Target sequence: MANVPAIDSIDANLPLISDAADYIRGVHNALVTEHDNLQQFLLKLKADWNSNASISYDDAQRNWDQAADQVYEVLRNLYVALGHVHNNYLMTDGALAKQWNG

Starting binder sequence: SKEERRRIKAAIVAGIKELLRAPLRAAEDLRAAYEGLDPEKDREFDRLLERQRKNVRKAFGALDFIEAL

Predicted starting complex, target first:
């Protein structure tokens, strides 16, 4: 495709969009996995620590879990939207933008 | 316009970056509150946090790349 590039910048960026989707998908999966690992580790620490009582850990952990869930959902939606842009490049940009934001 | 689209992309990327910082900051706060325990557990906590820091840095890089598209 290098010998007949469209002047449209999206044509030139199509392989880069696929790479970005792969990167975000990988990062999303790693963040979820390591969140689970940290959560399990903290539960073990809390059990040992709880004989000495610490209520602040419960609040901070709850806030951490809620914030993490929100960002992981946003990252998933992002790599899904980038995947759609890659697969439907010749389609209308408006429809892809709505799908990405939905 | 081109300039408006660029500003919107930058705002979206900045918003996602702020969302990414929040869970990491909360984990760092928990780490600080837990200091003074078994050194082996402290090292494991630091390892897990460093893995998450690395993942956040990768996310920032990907978001910067997407913003440049």

The target is a WXG100 family type VII secretion target from Actinoallomurus, and the binder is a 69-residue minibinder with two helices. The site is a long, largely hydrophobic helical surface. Binder helix 1 runs past target Val74, Trp64 and Tyr57, while helix 2 returns past target Phe41, Leu38, Glu34 and Ile24.

All structures and shifts in binding described here are computed, and none has been checked by experiment. Each variant is made from the parent sequence, meaning the best design so far, and compared with it. Changes are always in the binder.

## Variant 1: F45Y+I66A

In helix 2, Phe45 lies against target Leu38, Phe41, Leu42 and Leu45, and Ile66 against target Ile24, Leu78 and Leu82. The pair is expected to hurt greatly, and no reliable complex emerges. Burying a hydroxyl among leucines could be costly, as could shortening Ile66.

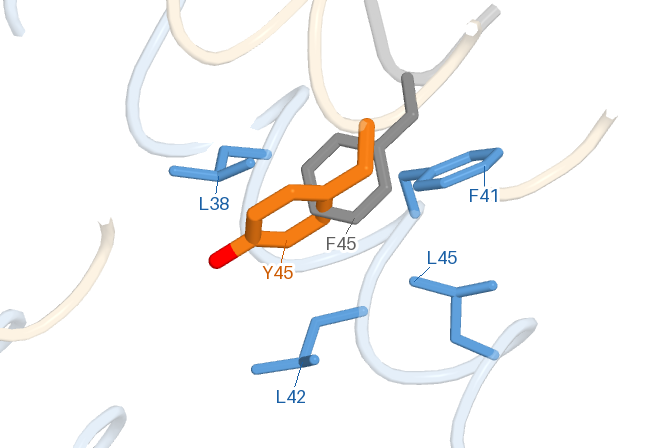
F45Y beside target Leu38, Phe41, Leu42 and Leu45, with the old side chain gray, the new one orange and target residues blue. Throughout, dashed lines are the polar contacts of just the one model drawn; some don't hold up in repeat predictions, and the text doesn't count them.

## Variant 2: F45T+L48I

Phe45 and Leu48, a helical turn apart, share target Leu38 and Phe41. This variant comes out far behind in the prediction, with no trustworthy placement. Both replacements are β-branched, which may weaken the helix, and threonine covers much less surface than phenylalanine.

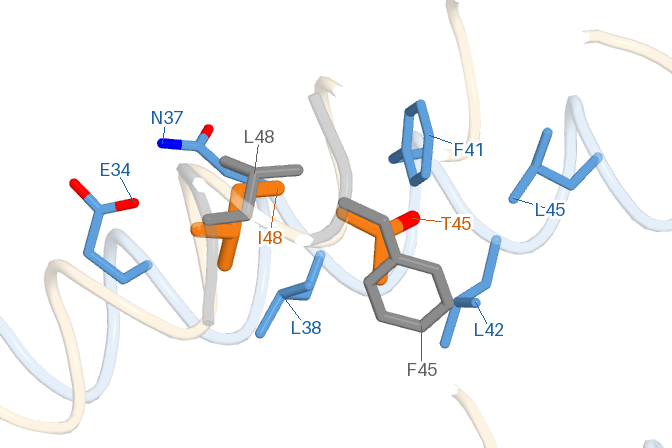
F45T+L48I laid onto the parent's pose, near target Leu38, Phe41, Leu42 and Leu45.

## Variant 3: R51Y+A62P

Arg51 forms a salt bridge with target Glu34, and Ala62 sits against target Tyr23 and Ile24. The result is computed to be strongly unfavorable, and the binding mode is uncertain. Proline, lacking a backbone NH, plausibly disrupts helix 2, though removing the arginine may also contribute.

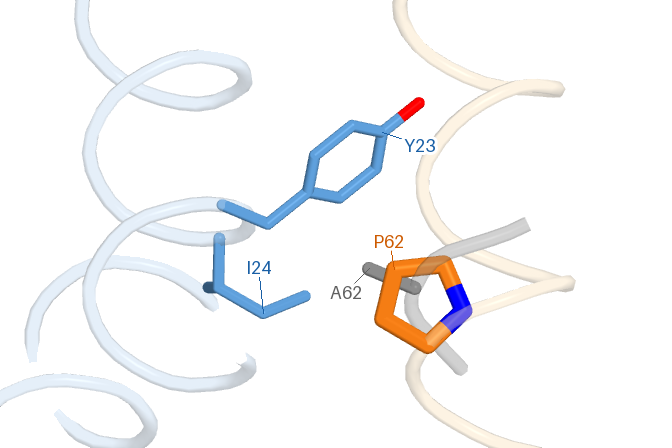
A62P beside target Tyr23 and Ile24.

## Variant 4: R51Y+Q52R

Next to the Arg51 salt bridge, Gln52 touches target Leu31 and Glu34 and hydrogen-bonds to the target's Leu31 backbone and Tyr72. These changes are expected to hurt. Arg52 keeps those hydrogen bonds, but Tyr51 only grazes Glu34, and binder Ala27 and Asn55 lose target Trp64 and Ala30, respectively. The missing salt bridge or the bulk of Arg52 could be responsible.

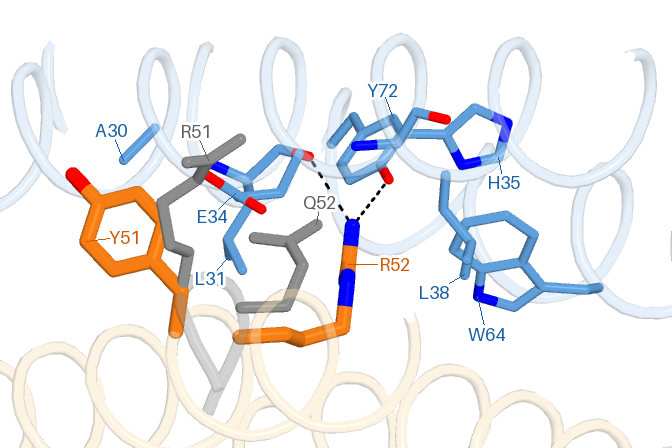
R51Y+Q52R near target Leu31, Glu34 and Tyr72.

## Variant 5: L30H+K41Y

Leu30 in helix 1 contacts target Tyr57 and Ala60. Lys41 in helix 2 rests on target Leu45 and pairs with target Asp48. The prediction puts this variant far behind and cannot place it reliably. Polar histidine may suit the hydrophobic patch poorly, and tyrosine cannot supply lysine's charge.

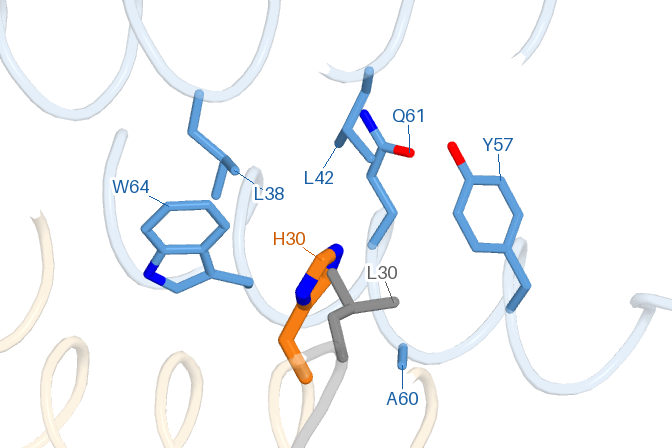
L30H near target Tyr57, Ala60 and Trp64.

## Variant 6: A22S+K41A

Ala22 in helix 1 only brushes target Ala67, while Lys41 reaches target Leu45 and Asp48. Together the changes are computed to be very unfavorable. With no dependable complex to inspect, one can only infer a cost from trimming the lysine or from serine's weaker helix preference.

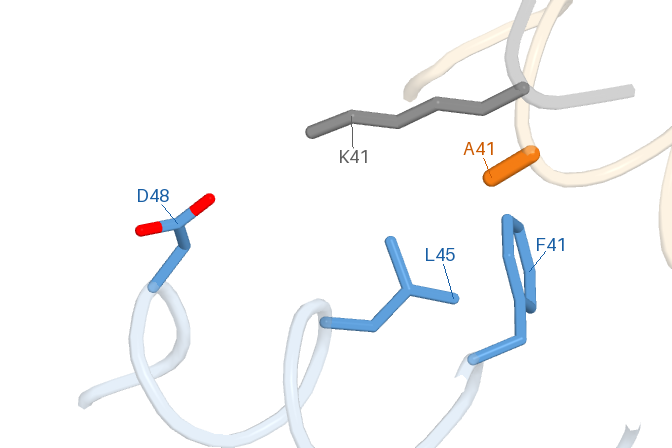
K41A beside target Phe41, Leu45 and Asp48.

## Variant 7: L48S+Q52L

Leu48 covers target Leu38 and Phe41, and Gln52 hydrogen-bonds to target Leu31 and Tyr72. Replacing both is expected to hurt severely, and the docking is unresolved. Giving up packing and hydrogen bonds together in the middle of helix 2 may be too much for this parent.

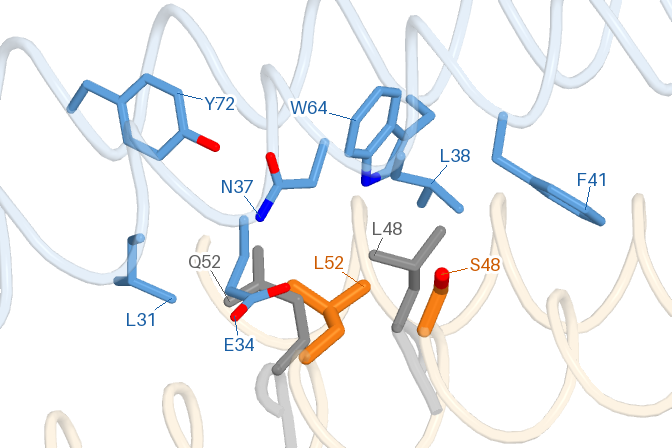
L48S+Q52L near target Leu31, Leu38, Phe41 and Tyr72.

## Variant 8: L37W+Q52R

Leu37, in the binder's loop, has no lasting target contact, whereas Gln52 engages target Leu31, Glu34 and Tyr72. The variant comes out behind in the prediction. Trp37 reaches target Trp49, but Arg52 retains only packing against Leu31, and the contacts of binder Ala27 with target Trp64 and binder Asn55 with target Ala30 disappear again. This echo of variant 4 suggests that arginine fits poorly here.

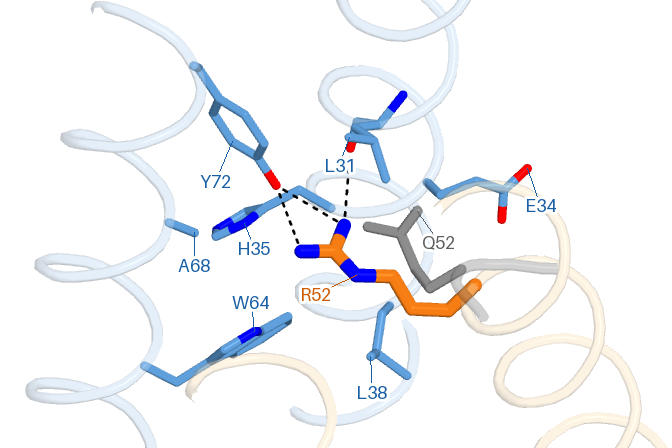
Q52R near target Leu31, Glu34, Trp64 and Tyr72.

## Variant 9: I12V+N55Y

Ile12 in helix 1 makes no consistent contact, and Asn55 in helix 2 meets target Ala30 and Leu31. The pair is computed to be favorable and enters the parent sequence.

Tyr55 keeps those neighbors and adds target Glu34, while Val12 stays off the interface. Elsewhere, binder Leu37 gains target Ala53 and Tyr57, and binder Pro23 loses its backbone hydrogen bond to target Trp64. Broader coverage by the aromatic ring is the likelier explanation, although neither change is tested alone.

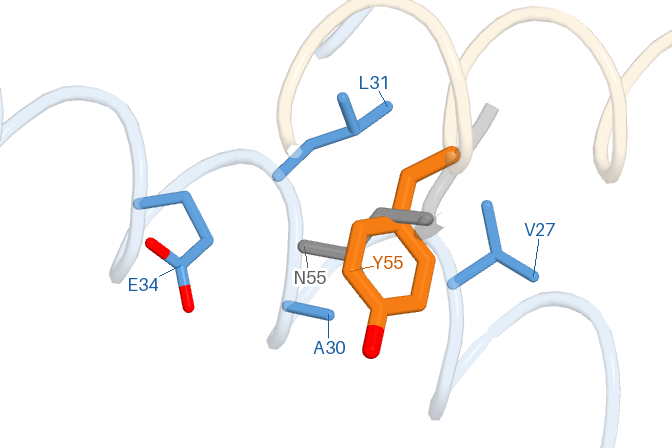
N55Y beside target Val27, Ala30, Leu31 and Glu34.

## Variant 10: L48H+Q52I

Leu48 still contacts target Leu38 and Phe41. Gln52 now lies against target Glu34, His35 and Trp64, hydrogen-bonding to the target's Tyr72 and its backbone at Leu31 and Glu34. The prediction is about level, so the parent stays.

The binder shifts, with His48 adding target Asn37 and Ile52 touching only Trp64. New interactions, including a salt bridge from binder Glu44 to target Lys44, may offset the lost hydrogen bonds.

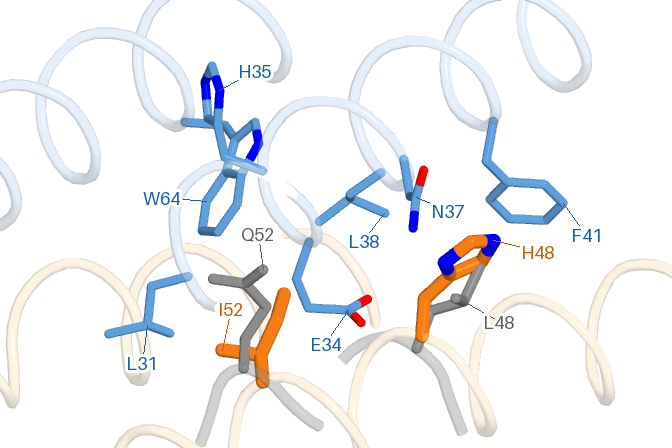
L48H+Q52I near target Asn37, Leu38, Phe41 and Trp64.

## Variant 11: R51M+Q52R

Arg51 and Gln52 both make polar contacts with target Glu34. Changing them is expected to hurt. The binder repositions, bringing Met51 against target Asn37, Leu38 and Phe41, while Arg52 meets target Leu38 and Trp64 and hydrogen-bonds to target Gln61. These contacts apparently fail to repay the loss of those around Glu34.

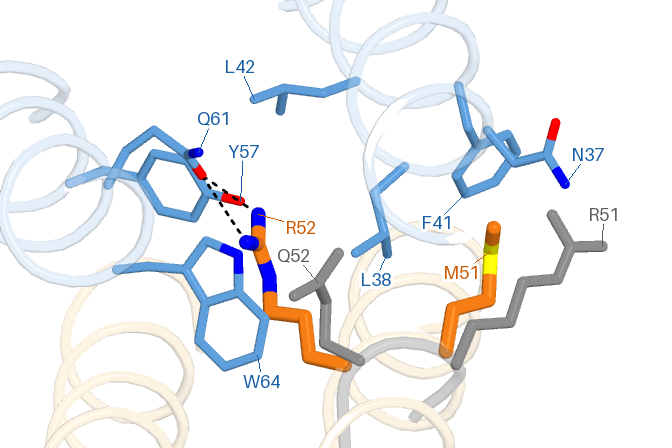
R51M+Q52R near target Leu38, Phe41, Gln61 and Trp64, with the parent laid onto the new pose.

## Variant 12: A59R+A62T

Late in helix 2, Ala59 faces target Leu75, and Ala62 faces target Tyr23 and Ile24. The combination is computed to be highly unfavorable and yields no credible arrangement. The helices probably approach too closely here to admit larger, more polar side chains at one or both positions.

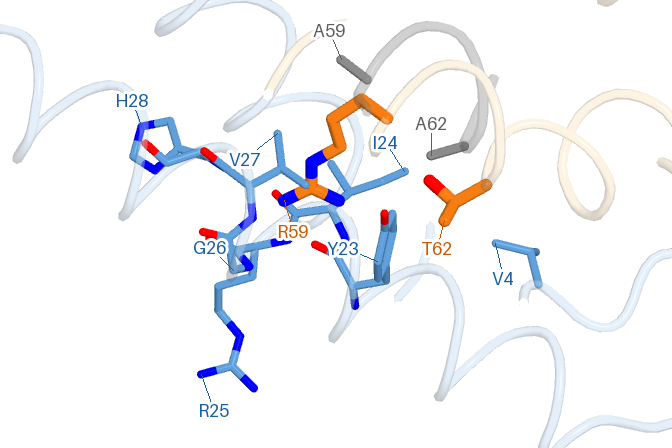
A59R+A62T laid onto the parent's pose, near target Tyr23, Ile24 and Val27.

## Variant 13: L30F+F65I

Leu30 sits among target Tyr57, Ala60, Gln61 and Trp64, while Phe65 touches target Val4, Ile10 and Ala20. Predicted binding is essentially unchanged, and neither change is kept. Phe30 gains target Leu42 and Trp49 but leaves Trp64, and Ile65 has no stable partner. A gain at one site may cancel a loss at the other.

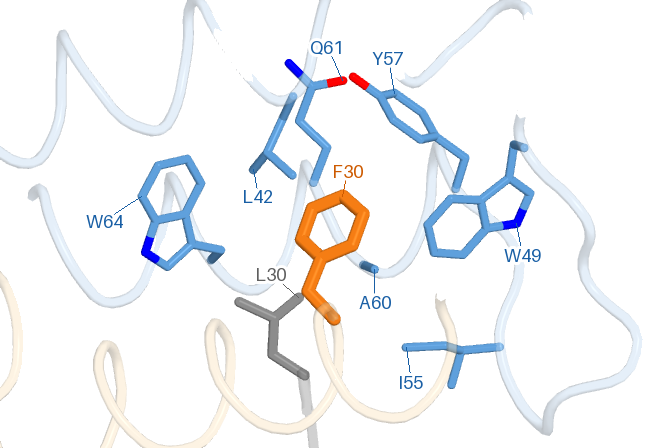
L30F among target Leu42, Trp49, Tyr57 and Trp64.

## Variant 14: I16Y+F65W

Ile16 in helix 1 contacts target Val74, and Phe65 lies against the target's N-terminal region. This variant falls behind in the prediction. Tyr16 keeps Val74, Trp65 settles on target Asp19, Ala20 and Tyr23, and binder Gln52 loses its hydrogen bonds to target Leu31 and Tyr72. The larger rings may disturb the fit farther along the interface.

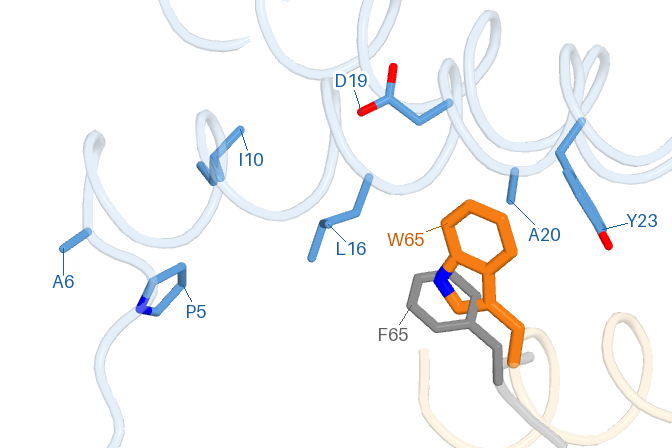
F65W near target Ile10, Asp19, Ala20 and Tyr23.

## Variant 15: Q52I+I66A

Gln52 holds its polar network at target Leu31, Glu34 and Tyr72, and Ile66 nestles among target Ile24, Leu78 and Leu82. The changes are expected to hurt badly. In a shifted complex, Ile52 touches only target Trp64, and Ala66 only Leu82. Because Q52I is tolerated in variant 10 and I66A also appears in variant 1, suspicion falls on shortening Ile66.

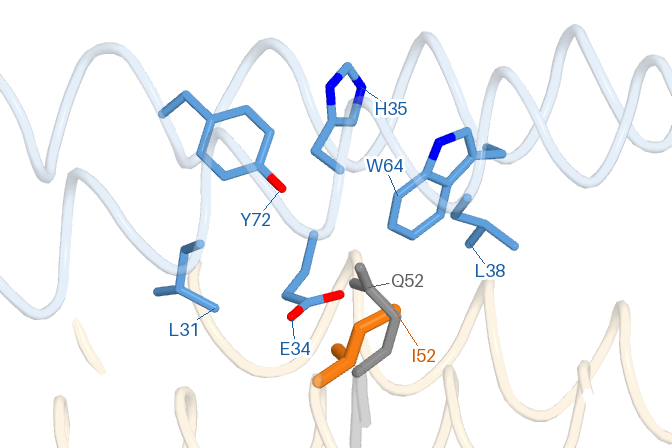
Q52I near target Leu31, Glu34, Trp64 and Tyr72.

## Variant 16: P23Y+L48D

Pro23, within helix 1, touches target Ala67 and Val71, while Leu48 touches target Leu38 and Phe41. The variant comes out ahead in the prediction and becomes the parent sequence.

Binder Tyr23 spans target Trp64, Ala67, Ala68 and Val71. Binder Asp48 keeps only Leu38, and binder Gln52 loses much of its contact. Replacing proline with a large ring plausibly fills space and regularizes the helix, though the effect of L48D cannot be separated.

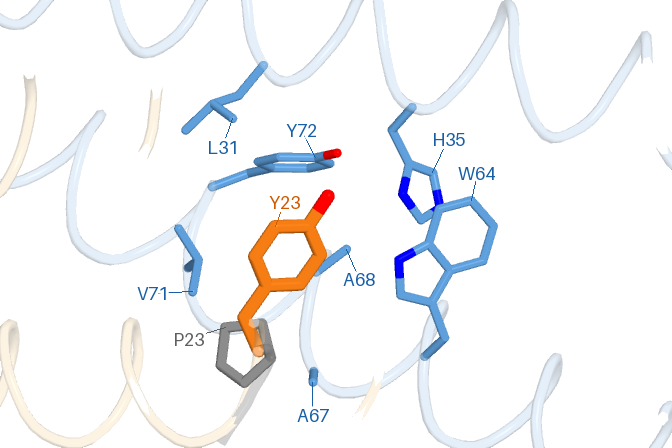
P23Y beside target Trp64, Ala67, Ala68 and Val71.

## Variant 17: D42E+Q52I

Asp42 in helix 2 has no regular target partner, and Gln52 now only skims target Leu31, Glu34, His35, Leu38 and Trp64. The pair is expected to help, and both changes are carried forward.

Glu42 remains out of contact, Ile52 rests against target Glu34 and Leu38, and binder Tyr23 gains packing and a hydrogen bond with target His35. Unlike in variants 10 and 15, isoleucine replaces a glutamine that is already disengaged, which may explain the different result. The value of a change can depend on its parent.

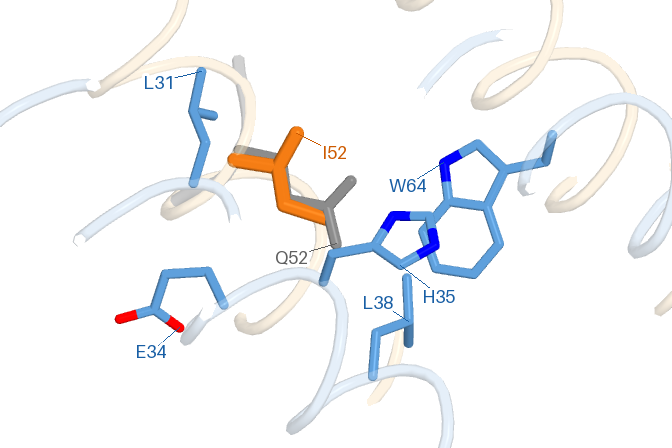
Q52I beside target Glu34, His35 and Leu38.

## Variant 18: R5E+I16T

Arg5, early in helix 1, makes no sustained contact, while Ile16 touches target Val74 and Leu78. The computed effect is roughly neutral, and the parent is retained. Glu5 grazes target Lys98, and Thr16 keeps only Val74, suggesting some tolerance at this edge.

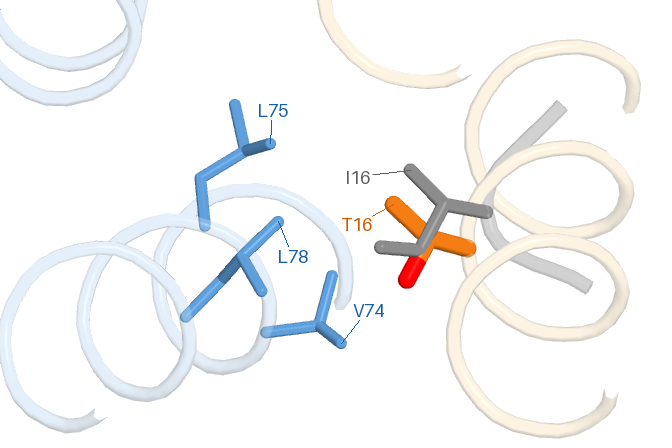
I16T near target Val74, Leu75 and Leu78.

## Variant 19: E42D+D48Q

Binder Glu42 lies off the interface, and binder Asp48 contacts target Leu38. The prediction shows little difference, so the parent stands. Asp42 finds no partner, and Gln48 adds a hydrogen bond to the Leu38 backbone, while binder Tyr23 loses its packing against target His35. The gain and loss may balance.

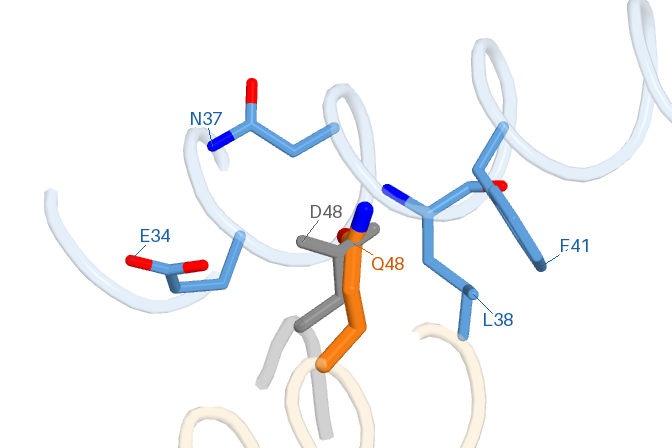
D48Q near target Glu34, Asn37, Leu38 and Phe41.

## The resulting design

The best design overall is variant 17: SKEERRRIKAAVVAGIKELLRAYLRAAEDLRAAYEGLDPEKEREFDRDLERIRKYVRKAFGALDFIEAL

It carries I12V+P23Y+D42E+L48D+Q52I+N55Y and comes out far ahead of the start in the prediction, with a confidently modelled interface.

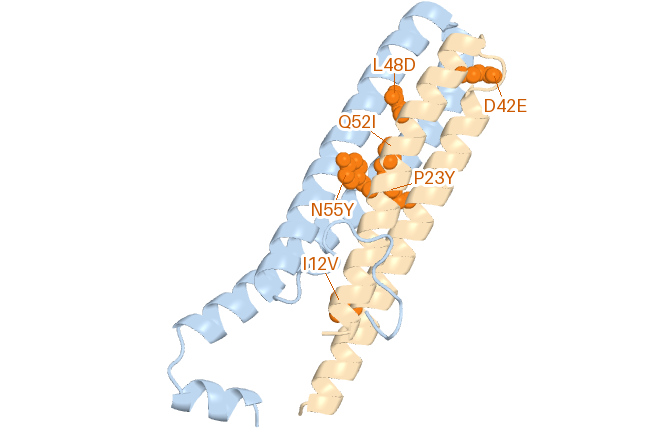
The whole final complex, with the target pale blue, the binder pale orange and side chains that differ from the start as orange spheres.

## What this target wants

The predictions favor broad hydrophobic coverage with a few well-placed polar groups, although paired changes make each assignment an inference. On binder helix 1, they favor tyrosine at 23, lying along target Trp64 to Val71 and hydrogen-bonding to target His35. Binder Leu30, Tyr34 and Leu37 extend the coverage toward target Leu42, Leu45 and Trp49.

On helix 2, they favor Tyr55 over target Ala30, Leu31 and Glu34, Arg51 paired with that glutamate, and Ile52 once binder Tyr23 and Asp48 are present. Large hydrophobic side chains suit binder positions 45 and 66, and alanine suits 59 and 62. Position 48 can accept several polar residues.

The predictions argue against arginine at 52, proline or added bulk at 59 and 62, and shrinking Phe45 or Ile66. Variants that replace Lys41, or bring polar groups to binder positions 30 or 45, are also computed to fall far behind.